The target is a JAB domain-containing protein from Micromonosporaceae.

Target sequence: MMSEYPSPAQLALVYAHAADAYPVECCGFIRASDVRRCVNVLDELHRARPAEYRTAATGYAFGVADLRELSDSFDSDDPVRVVYHSHPDVGAYFSAEDARYAVFEGQPVHPVDHLVVDATAEGVRGARLFRFDPAIGAYAAAATYDAPHPAVLP

Starting nanobody, numbered sequentially like the target: DVQLVESGGGLVQPGGSLRLSCAASGDTFSLLSMGWYRQAPGKQRELVATITSYGITKYADSVKGRFTISRDNAKNTVYLQMNSLRPEDTAVYYCNAILRPFSVRPENYWGQGTLVTVSS

Computed backbone of the complex, before any changes:
């Protein structure tokens, strides 16, 4: 099934965010109306509780205000369709940990697709979209996107 | 910080009904996945019902058709309506809330529990 989101224009904005954030993970939201860059608060959480939280180099977390925006969007005319994040130097896969935290008791935690961006020191290499498949009770690959055109590289 | 307070437990005859409530403190209720768990004496705590922040429910097989979980975001409260109660439903019932900031370990919150006794 072809995905309506991200559009090519939206993907370019996501790629720019991933490139700007490298070597840490970026995160954000895609709606019909926009691409919203969010702040990855994981380094702040790590400083407060280092035994419990990794750094932003290997994970991401949304702050409460951004989580509220996400939650409120589902009652609106313009819901978040895709949550994205980047993976510095490890490829655009949906890890067992990503899958564990995206699903609660056999249901998606939020009714969204996940886009994972492959970011490296040489630039963004592409992205993969993952969609919840109720037949298997898990997220599965739904689309693959190429590296950006050279004109969008930093 | 989320604090959870359960109420509505008590002694009821088989076939009777009870409604449990769980009030959550703070301003994050609409972000929480909520659930009810129970623990009978000498048994492991088991899932009874869950409800996502956006209203999708799941039930243990043993309670399907008899129990209903619901939430009222305006009152920061989750409910468990328990109908057609049986002696095997006797347990301490715990409210659970989970805040999921994505990619990291979720924050879990638990209430103190409310006792439900189903006895003739």
């Amino acid at each position: 099934m072809m995905s309506e989101y991200p559009s090519p224009a939206q993907l370019a904005l996501v790629y720019a965010h991933a490139a700007d954030a490298y070597p840490v993970e970026c995160c954000g939201f895609i709606r019909a109306s926009d691409v919203r860059r969010c702040v990855n608060v994981l380094d702040e959480l790590h400083r407060a509780r280092p035994a419990e939280y990794r750094t932003a180099a290997t994970g991401y977390a949304f702050g409460v205000a951004d989580l509220r925006e996400l939650s409120d969007s589902f009652d609106s005319d313009d819901p978040v369709r895709v949550v994205y994040h980047s993976h510095p130097d490890v490829g655009a896969y949906f890890s067992a940990e990503d899958a564990r935290y995206a699903v609660f008791e056999g249901q998606p935690v939020h009714p969204v697709d996940h886009l994972v961006v492959d970011a490296t020191a040489e630039g963004v290499r592409g992205a993969r979209l993952f969609r919840f498949d109720p037949a298997i009770g898990a997220y599965a690959a739904a689309a693959t996107y190429d590296a950006p055109h050279p004109a969008v590289l930093p | 910080d989320v604090q959870l307070v359960e109420s509505g437990g008590g002694l009821v005859q088989p076939g009777g009904s009870l409604r449990l409530s769980c009030a959550a403190s703070g301003d994050t209720f609409s972000l929480l996945s909520m659930g009810w768990y129970r623990q009978a004496p000498g048994k492991q705590r088991e899932l009874v019902a869950t409800i996502t922040s956006y209203g999708i429910t799941k039930y243990a097989d043993s309670v399907k058709g008899r129990f209903t979980i619901s939430r009222d975001n305006a009152k920061n409260t989750v409910y468990l309506q328990m109908n057609s109660l049986r002696p095997e439903d006797t347990a301490v019932y715990y409210c659970n809330a989970i805040l999921r900031p994505f990619s990291v370990r979720p924050e879990n919150y638990w209430g103190q529990g409310t006792l439900v006794t189903v006895s003739s």

Every structure and outcome here was predicted by computer, and none was tested at the bench.

The first mutant, V104→T in the binder's CDR3, ranked level with the starting design. Valine had rested against target L42, Y53 and A61. Threonine, similar in shape but more polar, kept the first two, and we stayed with valine.

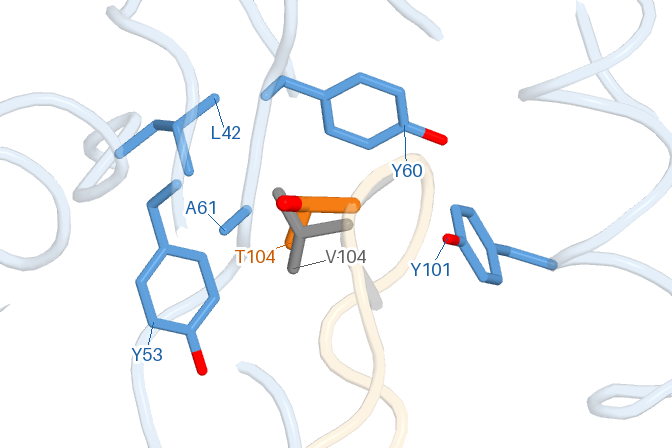
V104→T near target L42, Y53 and A61, with the old side chain gray, the new one orange and target residues blue. Throughout, dashed lines are the polar contacts of just the one model drawn; the text follows the consensus of the predictions, so the two can differ.

R100→Y, also in CDR3, ranked far higher and became the best design so far. Arginine had lain against target F104 and V109, whereas tyrosine met Y101, A102 and V109. An uncharged ring probably suited this largely nonpolar patch better. Binder framework residue Y37 also gained a hydrogen bond to target E105.

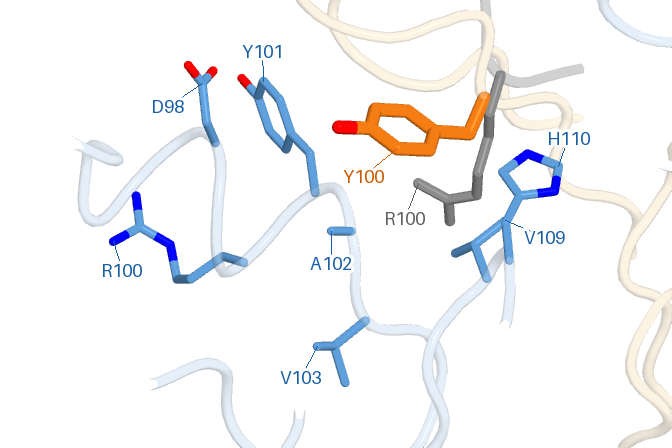
R100→Y among target Y101, A102 and V109.

Pairing L31→F in CDR1 with R105→N in CDR3 left the ranking essentially unchanged. Phenylalanine kept leucine's contacts with target L67 and R68 and added V64, while asparagine hydrogen-bonded to target Y101, which arginine had leaned on. The bond from binder Y37 disappeared, and neither mutation was kept.

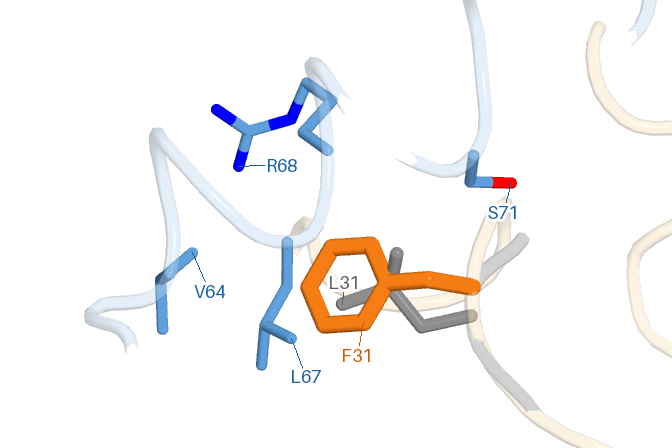
L31→F beside target V64, L67 and R68.

Y100→G with F102→L, both in CDR3, also ranked about even and was set aside. Glycine gave up the tyrosine's packing, and leucine retained target Y60, F62 and H110 from phenylalanine's broader footprint. The contacts do not explain why this cost so little. Perhaps the mutations offset each other, or the earlier gain came partly from removing arginine.

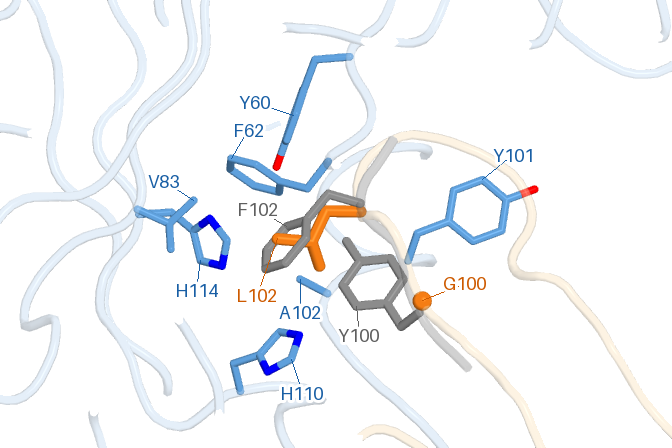
Y100→G and F102→L near target Y60, F62, Y101 and H110.

The CDR3 pair N96→D and S103→I ranked lower. Position 96 went from grazing target F104 to having no lasting contact. Serine had hydrogen-bonded to target R54 and the Y60 backbone; isoleucine lost those bonds and pressed against G59, Y60, E97 and D98. A greasy branch beside two acids may have been unfavorable, though the new aspartate could share the blame.

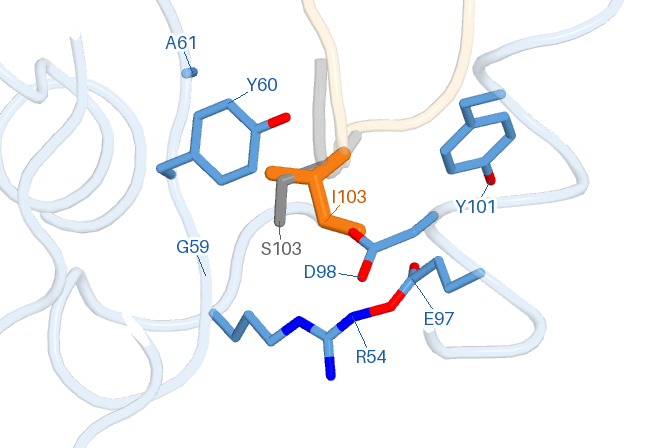
S103→I near target R54, Y60, E97 and D98.

With Y54→V in CDR2, the design ranked far lower. Tyrosine had hydrogen-bonded to the backbone of target P108 and lain against H110 and P111. Valine touched F74 and P111 but had no hydroxyl to offer, which suggested that this target loop favored a long side chain with a polar tip.

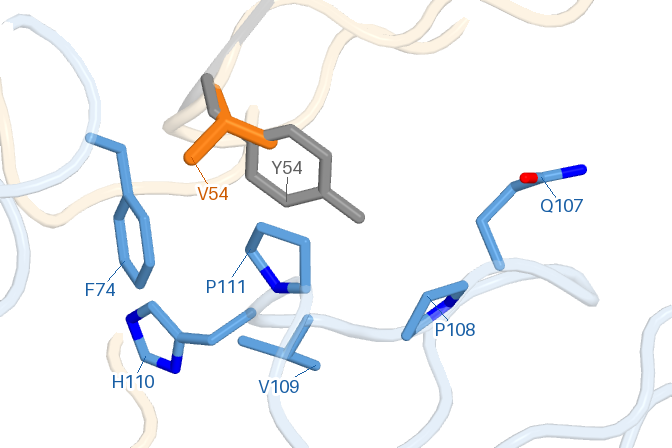
Y54→V beside target P108, H110, P111 and F74.

V104→T, now on the background carrying Y100, again made no real difference to the ranking. Valine's packing against target Y53 dwindled to a light touch with threonine, so that contact seemed to matter little. Valine stayed.

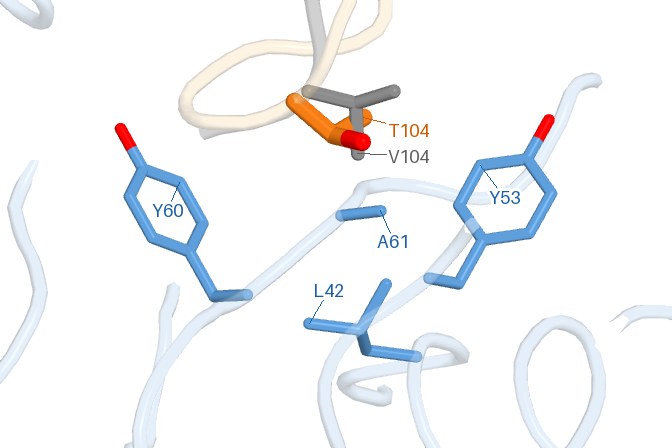
V104→T near target L42, Y53, Y60 and A61.

Two CDR1 mutations, T28→Y and L31→F, ranked alongside the best design so far and were not adopted. Both rings settled against target V64, and phenylalanine preserved the contacts with L67 and R68. Extra packing on this helix may have been balanced by several contacts lost at target E105.

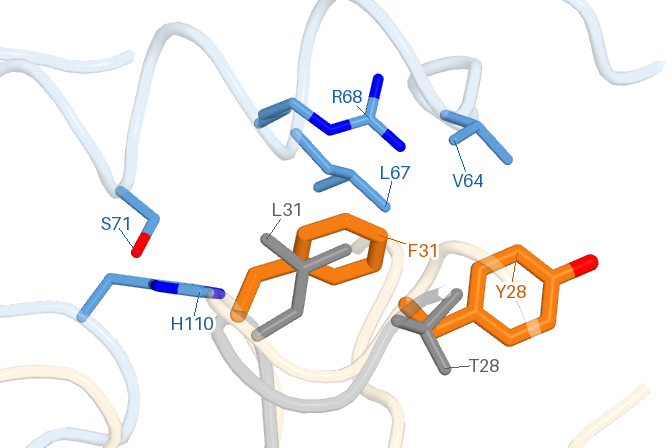
T28→Y and L31→F along target V64, L67 and R68.

P106→K with E107→Y in CDR3 ranked higher, and both were carried forward. Lysine kept proline's contact with target Y101 and added hydrogen bonds to the backbone of Y101 and V103. Glutamate had sat near the like-charged target E52; tyrosine removed that repulsion and hydrogen-bonded to Y53. Either change could have supplied the gain.

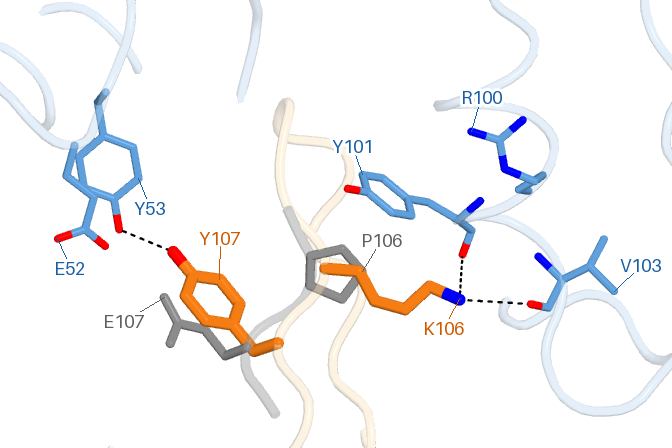
P106→K and E107→Y near target E52, Y53, Y101 and V103.

I56→S in CDR2 with F102→G in CDR3 ranked higher again, giving a new best design so far. Serine replaced isoleucine's packing against target Q107 with a hydrogen bond. Glycine surrendered phenylalanine's extensive contacts, including target F62, L67 and V83, but its neighbors gained bonds: binder P101 to target F62, and binder S103 to target R54. Glycine may have let the loop settle, although its effect could not be separated from the serine's.

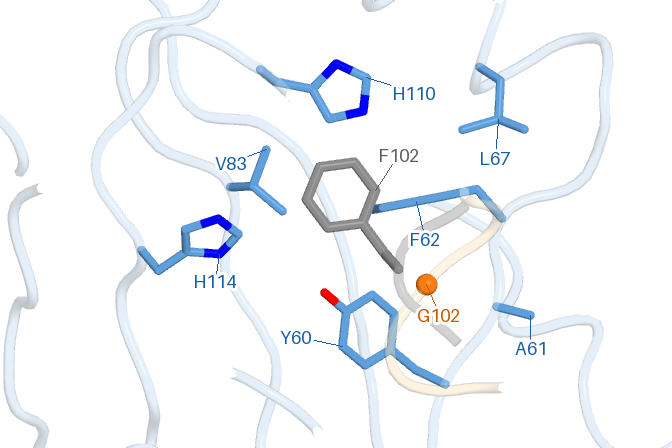
F102→G near target Y60, F62, L67 and V83.

Y54→L in CDR2 ranked far lower. Leucine touched target P108 and P111 but lost tyrosine's hydrogen bond to P108 and its contact with H110, and nearby bonds to target Q107 and E105 went too. As with valine, a purely hydrophobic side chain seemed a poor substitute.

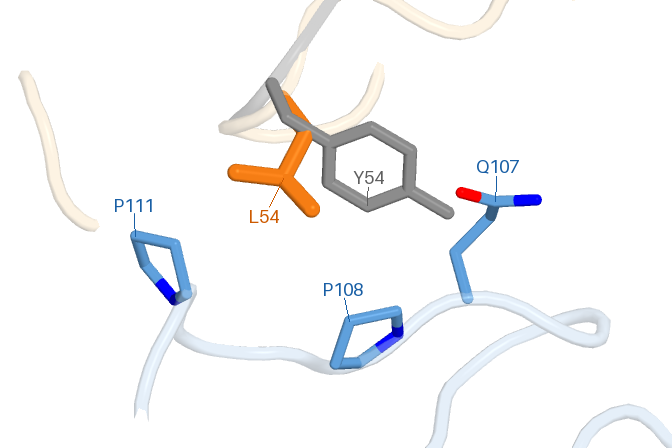
Y54→L near target Q107, P108 and P111, with the old binder laid onto the new pose.

Even the small CDR2 mutation T52→S ranked lower. Threonine had rested against target Q107, while serine made no consistent contact. The missing methyl group was the likely reason.

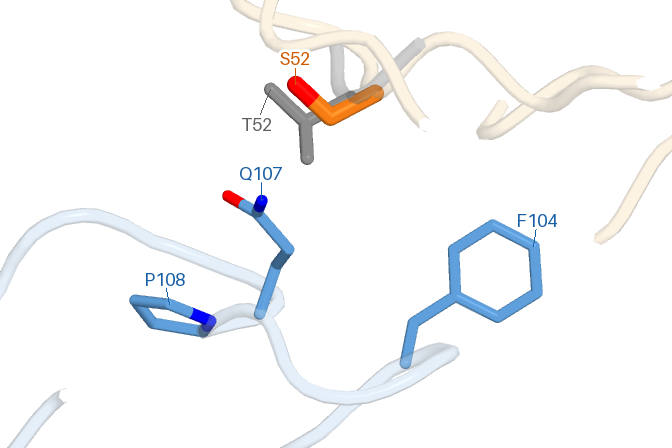
T52→S near target F104, Q107 and P108.

Combining L31→E in CDR1 with Y107→V in CDR3 also ranked lower. Glutamate left leucine's place against target L67 and R68 and only brushed S71, forming no salt bridge with the arginine. Valine lost tyrosine's faint contacts with target L45, R49 and Y53. The lost hydrophobic packing at 31 was a plausible cause, but was not tested alone.

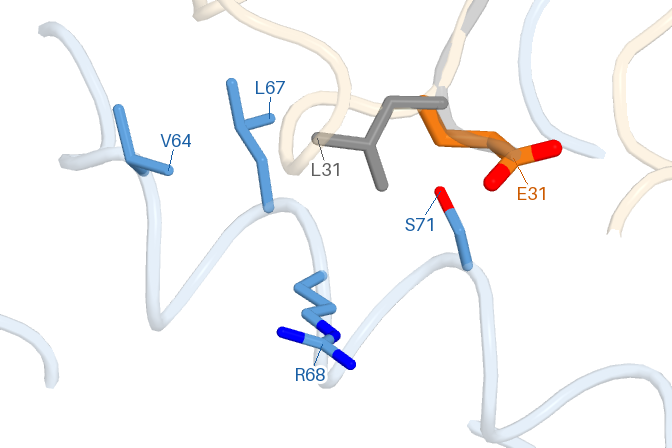
L31→E near target L67, R68 and S71.

R105→S in CDR3 ranked higher and was kept. Arginine's salt bridge with target E52 gave way to a backbone hydrogen bond with Y53 and packing against Y101. Binder S103 gained another bond to target R54, and binder P101 met target A61. Closer seating of the loop apparently outweighed the salt bridge, although asparagine here had brought no gain in an earlier double mutant.

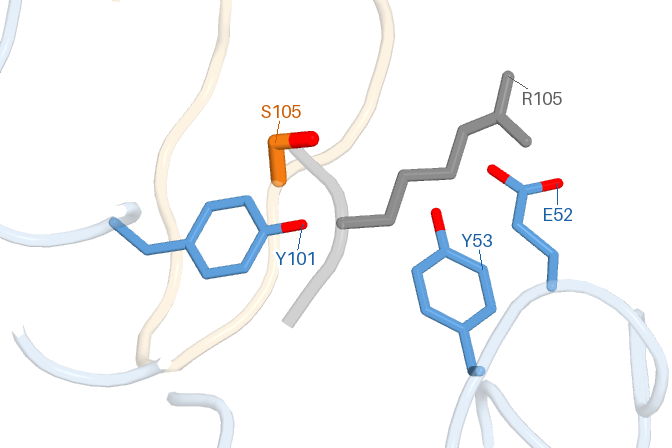
R105→S among target E52, Y53 and Y101.

The ranking held steady for S103→A with K106→R in CDR3, and neither was retained. Alanine lost serine's bonds to target R54 and one to Y60, but preserved the backbone pairing and packing with Y60. Arginine lay against target Y101, where lysine had by then only skimmed L45 and Y53. Small size at 103 may have mattered more than the hydroxyl, unless arginine compensated.

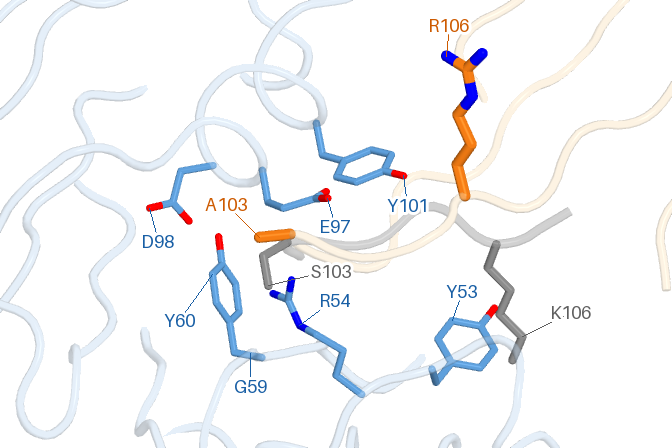
S103→A and K106→R near target R54, Y60 and Y101.

S30→W in CDR1 with S103→W in CDR3 ranked far lower. At 30, a glancing serine became a ring against target L67, R68 and S71, while binder D27 and L31 lost contacts with R68. At 103, tryptophan reached target D98, Y101, A102 and H114 but forfeited all of serine's hydrogen bonds. Bulk at either site probably disturbed the fit.

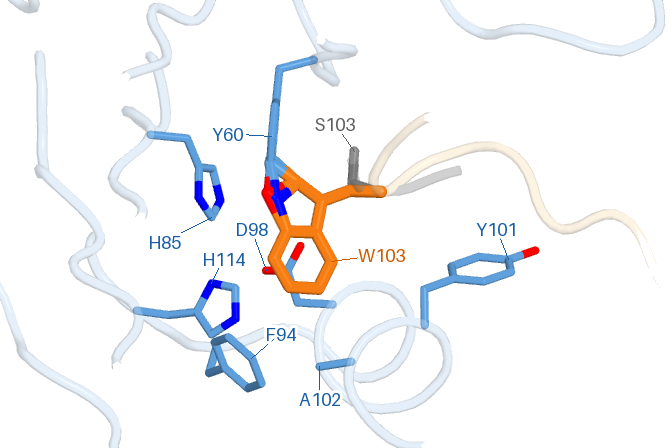
S103→W among target Y60, D98, Y101 and H114.

S53→L in CDR2 with G102→S in CDR3 ranked far lower as well. Leucine turned a slight contact with target V109 into packing, and serine, where glycine had hardly touched, bonded to the target's Y60 backbone and met A61. However, binder Y54 lost its bond to target P108 and shifted toward S71 and F74, while binder S56 let go of Q107. The neighboring leucine may have displaced CDR2, but neither mutation was isolated.

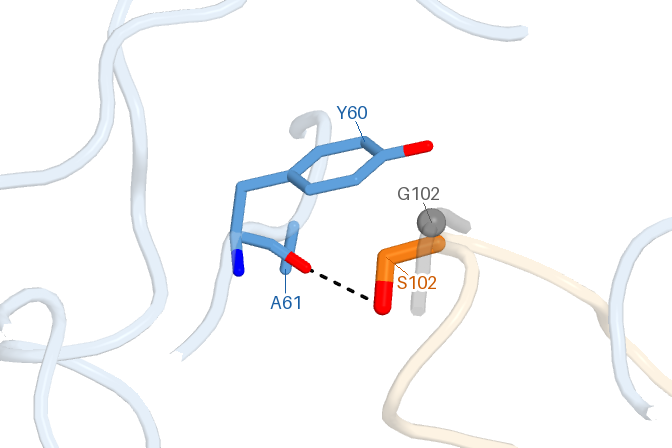
G102→S beside target Y60 and A61.

The best design overall was the one completed by R105→S, which also carried I56→S, R100→Y, F102→G, P106→K and E107→Y. It ranked far higher than the start, with a confidently predicted interface.

Final sequence: DVQLVESGGGLVQPGGSLRLSCAASGDTFSLLSMGWYRQAPGKQRELVATITSYGSTKYADSVKGRFTISRDNAKNTVYLQMNSLRPEDTAVYYCNAILYPGSVSKYNYWGQGTLVTVSS

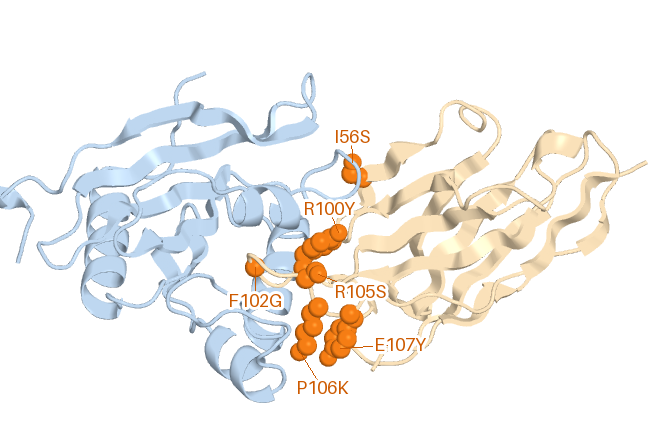
The final complex, with the target pale blue, the binder pale orange and side chains differing from the start as orange spheres.

So what did this target want from a binder? In CDR2, the predictions favored tyrosine at 54, bonding to the backbone of target P108, and threonine at 52 against Q107. In CDR3, they favored tyrosine over arginine at 100, facing target Y101, F104 and V109, and small residues at 103 and 105 that let the backbone bond to target R54, Y60 and Y53. Binder S56, G102, K106 and Y107 were favored too, though only as members of pairs. In CDR1, leucine or phenylalanine at 31 suited target L67 and R68, beside the salt bridge from binder D27 to R68.

The predictions argued against aliphatic replacements for binder Y54 and against trimming T52. Less certainly, they disfavored bulk at binder positions 30, 53 and 103, and an acid at 31. Larger side chains often added contacts without ranking higher, and the favored designs preserved the hydrogen bonds to the target's loop backbones.